# Redesigning a minibinder against the peroxide operon regulator

The target is the peroxide operon regulator from Tissierellia, possibly a single domain of it.

Target sequence: MINTQEQITKILKDKEIAPSYTRIKIYDYLAKDKIHPTVDEIFIDLVKLFPTLSKTTVYNSLKLFIEKGLVRSVNLHDNKMRYELVRSSHGHFKCDTCSKIYDITMEININLPKELEGTIIDDYHHLLIGTCSNCLNKENSN

Starting minibinder sequence: GKYTADMYKEPSGWAYLNLFHGGDDLVVVLLKEPDGKVSLYPEDEELTLKDIDAIIKAAKAYKKFVDDDDDDDDEEKHVRIEYDLN

Predicted starting complex, target first:
């Protein structure tokens, strides 16, 4: 979804975040579909647009966004800290062959085990791991 | 201390001041929207007198930057000013 600067400014203000130029641009970057960037990837792309950006500012902005509930960190089992905007029910598929990551939306009917009776589940995340169709189609081309 | 004023102006009419203390510690944002409204957003509720001195200097520079009638380019503009306030 594409957000105007006015919409982004309102989103940040509603979360009690001062809407600095840098924070607006980082939020806009994260709003791109189907990305799960690292701090390095955000920095490398954005420093091309405004060279005074520091990697520390990117990290601090993401930390603030996580604290305020706009962003979550995502563990995709690739030893990298990745980030995305928080959205309703959301999961990922990772191909172990090509390392491509897919956003998925699925509703899963979860029966809580007895060990968790009487608990409140505030959040969950689905990670599926396997081999994507593209890699399966290439299995004879080694 | 050392303060840094980063100012950005876009062809759309948006203009920003980000004032930092010590490189990356945001102090205040000034934000002008295309309709001319200017808003002030402090990062923290508490400011030092040195912060106030830096804000006064940066706000004067920001007003001149926003008021500059030579902005007929289609490009973003940015200015960075450093203040060493003892």

Every structure and every outcome below is a model's computed view of the interface, not a laboratory measurement.

## 1. D6E + H78R

The first variant changed two binder strand residues. D6, on strand 1, made only slight contact with the target's T52. H78, on strand 5, had no steady contact. D6E kept the negative charge on a longer side chain, while H78R introduced a long, positively charged one.

As for D6E + H78R, the binder was predicted to end up binding worse, so the starting design remained the running best. The model did not settle on a reliable placement for this variant, so there were no new contacts to read, and the old ones were too sparse to explain the drop.

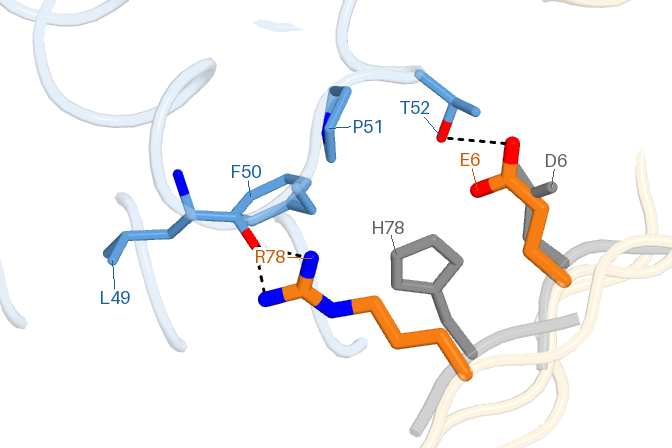
Close-up of D6E and H78R near target residues L49, F50, P51 and T52, with the old side chains in gray, the new ones in orange and the target in blue. Only one of the repeated predictions is pictured each time, with dashes for its possible hydrogen bonds; a bond that most other predictions lack is treated as absent in the text.

## 2. Y8F + Y16V + R80S

Here the replacements fell on three strands of the binder. Y8 on strand 1 lay against the target's Y21 and hydrogen-bonded to T52. Y16 on strand 2 hydrogen-bonded to Q5 and rested against Y21 and I24. R80 on strand 5 only grazed T52.

For variant Y8F + Y16V + R80S, predicted affinity decreased greatly relative to the running best, and none of the three was kept. The binder's placement became uncertain, leaving no contacts to compare. One plausible reason is that valine offers neither the aromatic ring nor the hydrogen bonding of Y16, but the three changes were not separated.

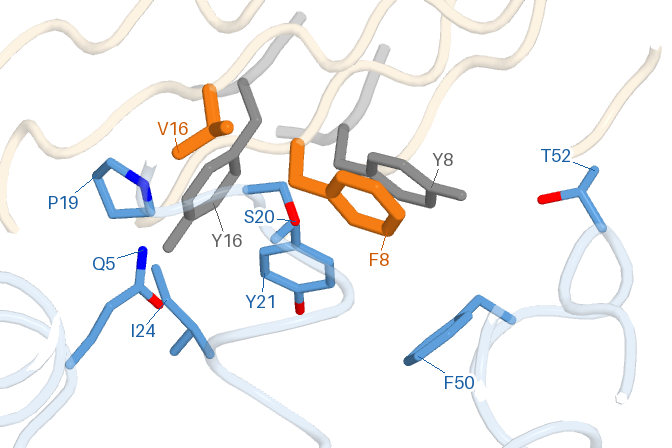
Close-up of Y8F and Y16V, with target residues Q5, P19, S20, Y21, I24, F50 and T52.

## 3. N18D + I81K

N18, on strand 2 of the binder, sat against S20 in a target loop. I81, on strand 5, had no steady contact with the target. N18D exchanged a neutral amide for a similarly sized acid, and I81K exchanged a greasy side chain for a charged one.

Looked at N18D + I81K next. Predicted call: strongly enhances binding. Both replacements were carried forward into a new running best. D18 still touched S20, and now also lay against Y21 and hydrogen-bonded to the backbone of Y21 and T22. Nearby, L26 came to rest on S20 and V29 on P19. The acid probably suits this polar stretch better than the amide did. K81 still touched nothing, though its share in the gain was not tested separately.

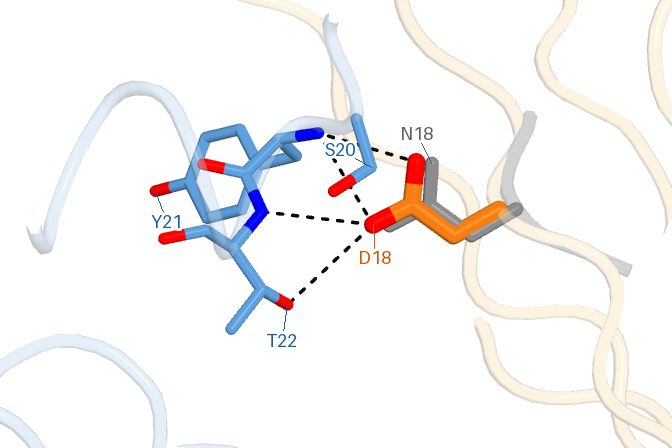
Close-up of N18D, with target residues S20, Y21 and T22.

## 4. W14Y + D18F + L31K

W14, on strand 2, covered the target's Q5 and E6 with its broad ring system. D18, on the same strand, held its contacts with S20, Y21 and T22. L31, on strand 3, brushed T9 and P19. The replacements were a smaller aromatic at 14, a bulky nonpolar ring at 18 and a positive charge at 31.

Seemingly, the W14Y + D18F + L31K variant's predicted affinity for the target was much lower than that of the running best, which stood unchanged. No dependable placement emerged. Phenylalanine cannot make the hydrogen bonds that D18 made, which may well have mattered, but the other two changes could also have contributed.

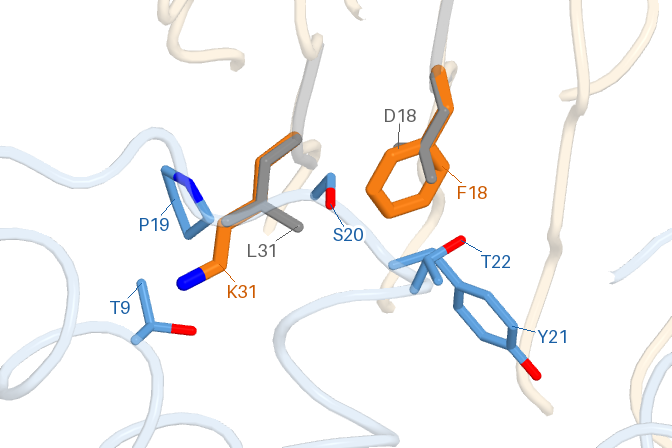
Close-up of D18F and L31K, with the variant laid onto the earlier design's pose and target residues T9, P19, S20, Y21 and T22.

## 5. Y8F + L85I

In the running best, Y8 still lay against the target's Y21, though its earlier hydrogen bond to T52 was no longer seen. Y8F removed only the hydroxyl group. L85, on strand 5, had no steady contact, and L85I swapped it for a side chain of equal size.

The complex between the target and the Y8F + L85I variant was predicted to bind about as tightly as the running best. Neither change was adopted. F8 stayed on Y21 and also reached F50, while I85 remained clear of the target. The aromatic ring probably does most of the work at position 8, with the hydroxyl contributing little.

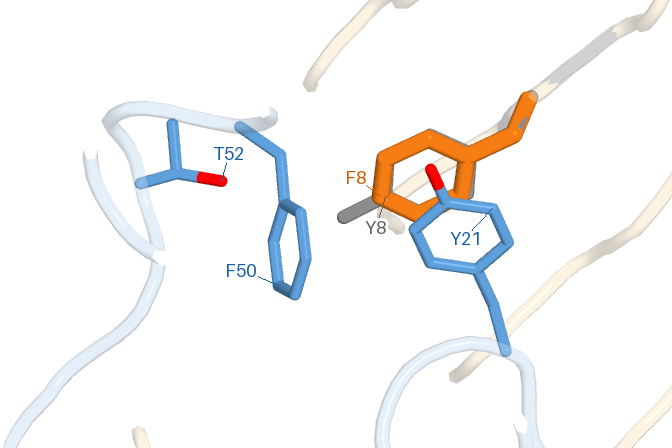
Close-up of Y8F, with target residues Y21, F50 and T52.

## 6. Y16H + F20Y + L26M

Y16 hydrogen-bonded to the target's Q5 and lay against Y21. F20, further along strand 2, had no steady contact, and L26 on strand 3 rested on S20. Histidine kept an aromatic, polar side chain at 16, tyrosine added a hydroxyl at 20, and methionine kept position 26 nonpolar.

Basically, Y16H + F20Y + L26M was predicted to push binding nowhere, and the running best was retained. H16 reproduced both of Y16's contacts, Y20 lightly touched T22 and T57, and M26 shifted from S20 to R23. E10 lost its contacts with Q5 and K25, and D18 lost its hydrogen bond to the T22 backbone. Histidine's ring and polarity probably made it a fair stand-in for tyrosine.

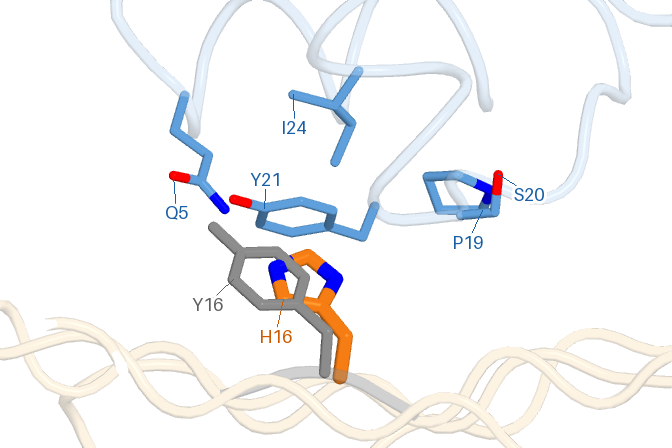
Close-up of Y16H, with target residues Q5, P19, S20, Y21 and I24.

## 7. Y16F + D18E + P34V

This variant returned to two neighbors on strand 2. Y16F kept the ring facing Y21 but removed the hydroxyl, and with it the means of hydrogen bonding to Q5. D18E kept the charge that served S20, Y21 and T22 but lengthened the side chain. P34, in a binder loop, had no steady contact before its change to valine.

As for Y16F + D18E + P34V, the binder was predicted to end up binding far worse, and all three changes were dropped. The model gave no trustworthy arrangement at the interface. Glutamate's extra length may have upset the close fit at 18, but the loss cannot be assigned to one replacement.

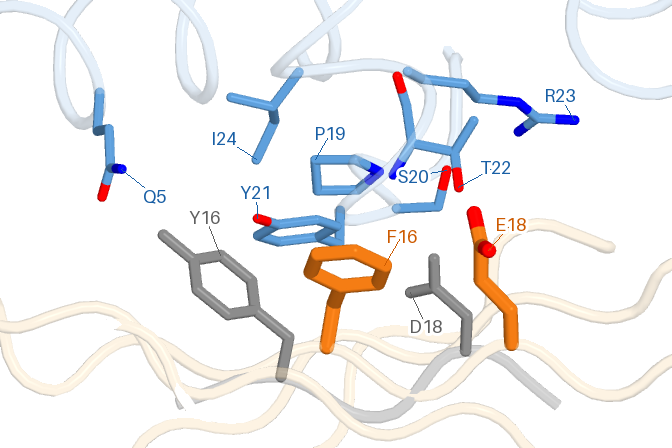
Close-up of Y16F and D18E, with the variant laid onto the earlier design's pose and target residues Q5, P19, S20, Y21, T22, R23 and I24.

## 8. D6N + E10Q + E43L

All three replacements removed a negative charge from the binder. D6 lightly touched T52. E10, on strand 1, hydrogen-bonded to Q5 and formed a salt bridge with K25. E43, in a loop, formed a salt bridge with R23.

For variant D6N + E10Q + E43L, predicted affinity decreased relative to the running best, which was left as it was. N6 sat more fully on T52, and Q10 kept the hydrogen bond to Q5 but not the salt bridge. L43 made only slight contact with R23, and the contacts of L26 with S20 and V29 with P19 disappeared. Removing negative charge close to K25 and R23 is a reasonable explanation for the decline.

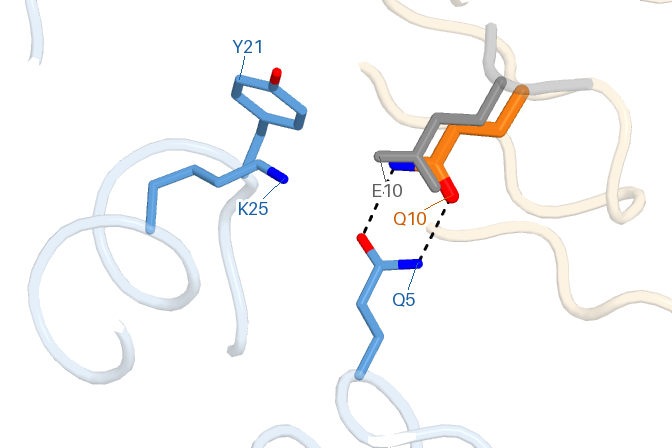
Close-up of E10Q, with target residues Q5, Y21 and K25.

## 9. L26R + E43K

L26 made a nonpolar contact with the target's S20, and E43 paired with the positive R23. Both replacements introduced positive charge, and E43K reversed the charge already there.

Looked at L26R + E43K next. Predicted call: strongly reduces binding. The earlier residues stayed in place. No clear placement was found, so the interface could not be compared directly. Repulsion between K43 and R23 is a likely factor, with R26 possibly adding to it.

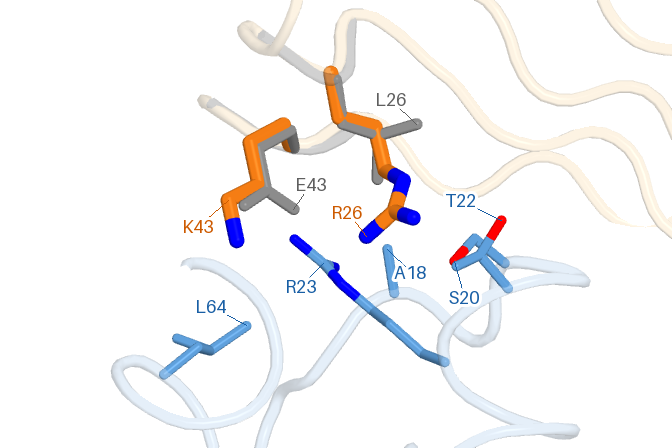
Close-up of L26R and E43K, with the variant laid onto the earlier design's pose and target residues A18, S20, T22, R23 and L64.

## 10. Y16K + D18E

Y16 again supplied a ring against Y21 and a hydrogen bond to Q5, while D18 bonded to the backbone of Y21 and T22. Y16K put a flexible, positively charged chain in place of the ring, and D18E again lengthened the acid.

Seemingly, the Y16K + D18E variant's predicted affinity for the target was much lower than that of the running best, so neither change was carried on. Once more the binder's position was unclear. Lysine has no aromatic ring to lay against Y21, which may have hurt, but D18E was present as well.

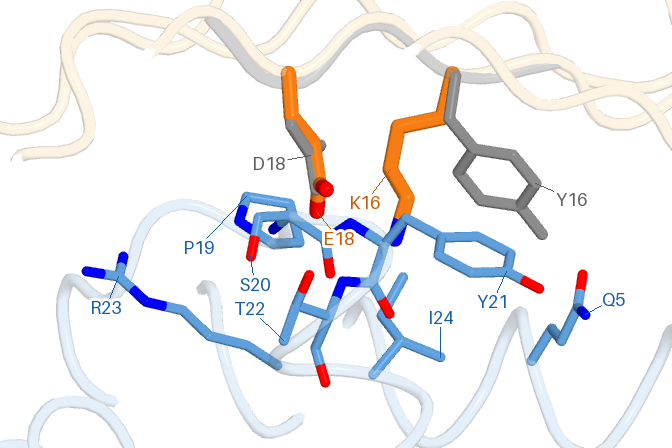
Close-up of Y16K and D18E, with the variant laid onto the earlier design's pose and target residues Q5, P19, S20, Y21, T22, R23 and I24.

## 11. L17V + L31G + Y41L

L17, on strand 2, had no steady contact with the target. L31 brushed T9 and P19, and Y41, on strand 4, spread over K13, A18 and P19. The replacements trimmed position 17, removed the side chain at 31 and took away the ring at 41.

The complex between the target and the L17V + L31G + Y41L variant was predicted to bind far less tightly than the running best, which remained the reference. V17 still touched nothing and G31 lost its contact. L41 reached only P19, and L26 came away from S20, although E10 gained contact with Y21. The smaller surface offered at 31 and 41 probably contributed.

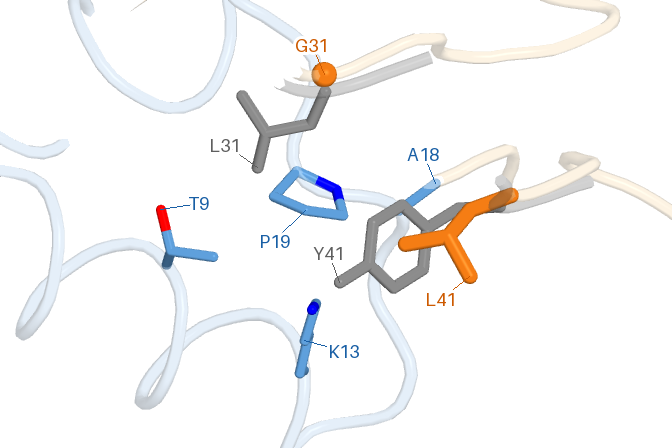
Close-up of L31G and Y41L, with target residues T9, K13, A18 and P19.

## 12. W14F + P42F

W14 lay across the target's Q5 and E6, and P42, on strand 4, lightly touched A18. W14F offered a smaller aromatic ring, while P42F put a ring where proline had been.

Basically, W14F + P42F was predicted to push binding nowhere, and the original pair stayed. F14 kept contact with both Q5 and E6, while F42 lost the slight touch on A18. A flat nonpolar ring seems to be enough at position 14, even without tryptophan's full size.

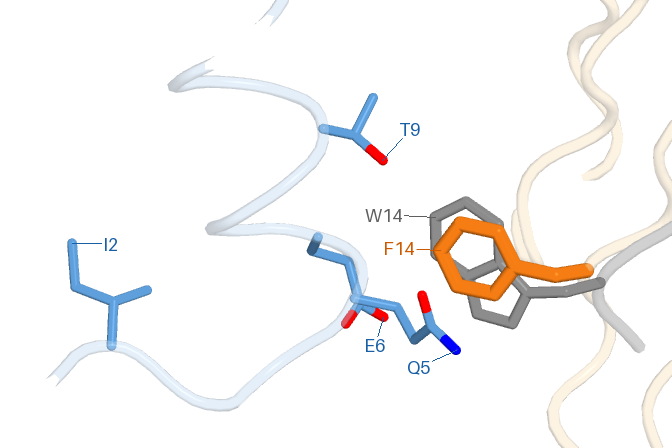
Close-up of W14F, with target residues I2, Q5, E6 and T9.

## 13. S12K + V29W

S12, in a binder loop, had no steady contact. V29, on strand 3, fitted against the target's P19 and S20. S12K added a positive charge, and V29W replaced a compact side chain with the largest one available.

As for S12K + V29W, the binder was predicted to end up binding far worse, and both positions kept their earlier residues. The model could not place the variant with any assurance. Tryptophan may simply be too large for the space valine occupied, though the effect of S12K was not separated.

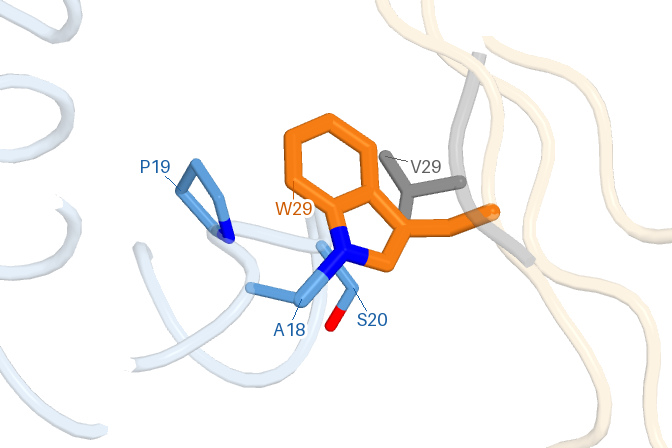
Close-up of V29W, with target residues A18, P19 and S20.

## 14. F20Y + E43M

F20 had no steady contact with the target, and E43 formed its salt bridge with R23. F20Y added a hydroxyl, and E43M exchanged the acid for a flexible nonpolar chain.

For variant F20Y + E43M, predicted affinity decreased relative to the running best, and both changes were set aside. Y20 lightly touched T22 and T57. M43 moved onto A18 and gave up the pairing with R23, while L26 and V29 lost contacts with S20 and P19. Since F20Y had already appeared in a variant predicted to bind about equally well, the missing charge at 43 is the likelier cause.

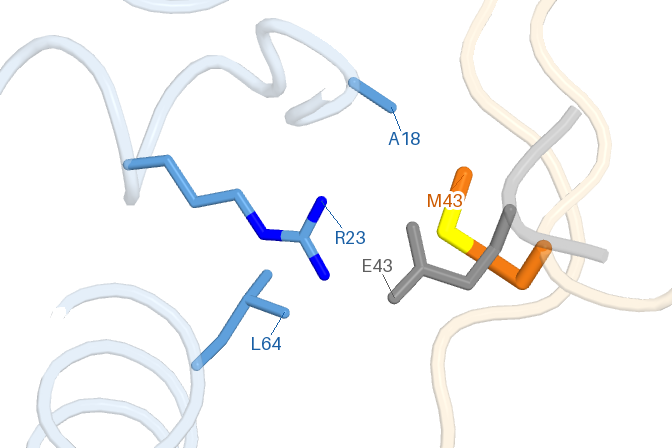
Close-up of E43M, with target residues A18, R23 and L64.

## 15. E10D + F20A + V28A

E10 hydrogen-bonded to Q5 and paired with K25. F20 and V28, on strands 2 and 3, had no steady contact with the target. E10D shortened the acid but kept its charge, and the two alanines reduced nonpolar bulk away from the interface.

Looked at E10D + F20A + V28A next. Predicted call: enhances binding. All three replacements joined N18D and I81K in a new running best. D10 kept the hydrogen bond to Q5, although the salt bridge with K25 was no longer seen, and A20 and A28 still touched nothing. These contacts do not explain the gain, and it cannot be credited to any one of the three.

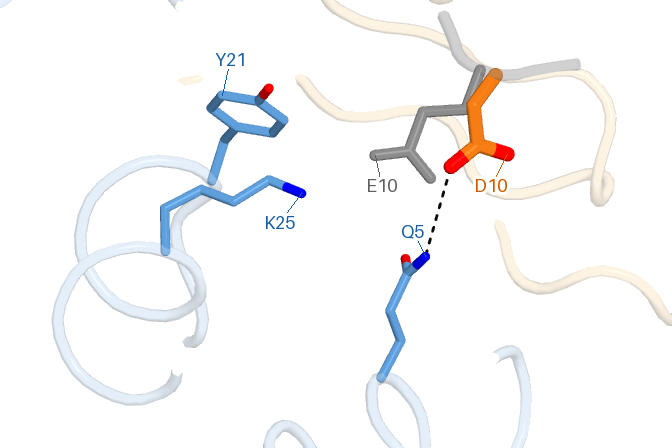
Close-up of E10D, with target residues Q5, Y21 and K25.

## 16. L26A + L31Y + E43Q

L26 rested on S20, L31 brushed T9 and P19, and E43 held its salt bridge with R23. The replacements cut back the side chain at 26, put a polar aromatic at 31 and neutralized the acid at 43.

Seemingly, the L26A + L31Y + E43Q variant's predicted affinity for the target was lower than that of the running best, so none was retained. Y31 settled on T9 and P19 and hydrogen-bonded to K13, but Y41 lost its own bond to K13. A26 made only faint contact with R23, and Q43 kept a hydrogen bond to R23 without the charge. The new contacts at 31 apparently did not make up for what was lost at 26 and 43.

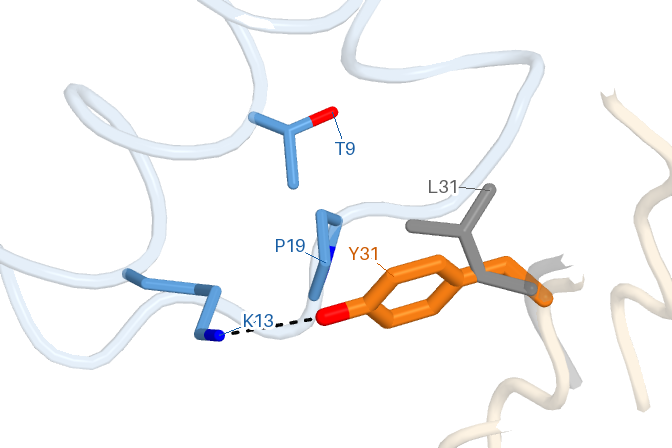
Close-up of L31Y, with target residues T9, K13 and P19.

## The best design

The variant from the fifteenth round was the best overall. It carries E10D, N18D, F20A, V28A and I81K, and is predicted to bind far better than the starting design.

Final binder sequence: GKYTADMYKDPSGWAYLDLAHGGDDLVAVLLKEPDGKVSLYPEDEELTLKDIDAIIKAAKAYKKFVDDDDDDDDEEKHVRKEYDLN

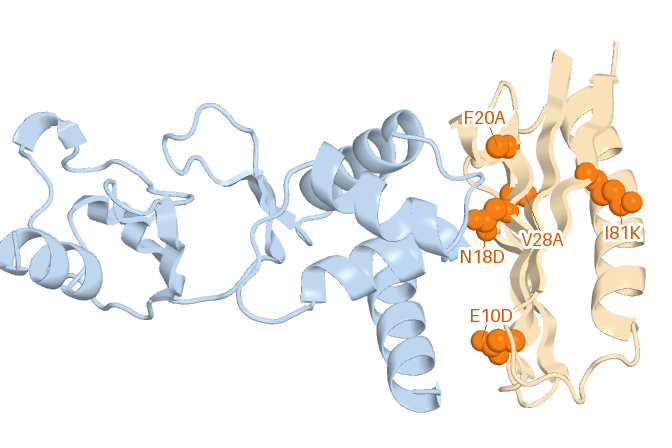
The whole final complex, with the target in pale blue, the binder in pale orange and the side chains that differ from the start shown as orange spheres.

## What this target wants from a binder

The predictions favor a binder that combines well-placed acids with aromatic rings and compact nonpolar side chains. Position 18 stands out. Aspartate there, bonded to the backbone of the target's Y21 and T22, accompanied the largest predicted gain, while every variant that replaced it with glutamate or phenylalanine fell sharply, always alongside other changes.

Negative charge also looks valuable at position 43, opposite R23. Leucine, methionine, glutamine and lysine all appeared there in weaker variants, with lysine in the weakest, though never alone. At position 10, aspartate was part of a gain and glutamine part of a loss, so an acid seems the safer choice even if its salt bridge with K25 is not essential.

Aromatic rings suit positions 8, 14 and 16. Phenylalanine was tolerated at 8 and 14, at least in the variants that changed little else at the interface. Position 16 seems to want a ring that can also hydrogen-bond, since histidine held up while valine, phenylalanine and lysine appeared only in much weaker variants. Tyrosine at 41 is worth keeping for its broad contact with K13, A18 and P19, though its loss was never tested alone.

Positions 26 and 29 favor modest nonpolar side chains. Leucine or methionine served at 26, while alanine and arginine came with losses, as did tryptophan at 29. The main things to avoid are positive charge facing R23, excess bulk beside P19 and S20, and a longer acid at 18. Residues away from the target still deserve attention, because F20A and V28A were part of a predicted improvement that the visible contacts do not explain.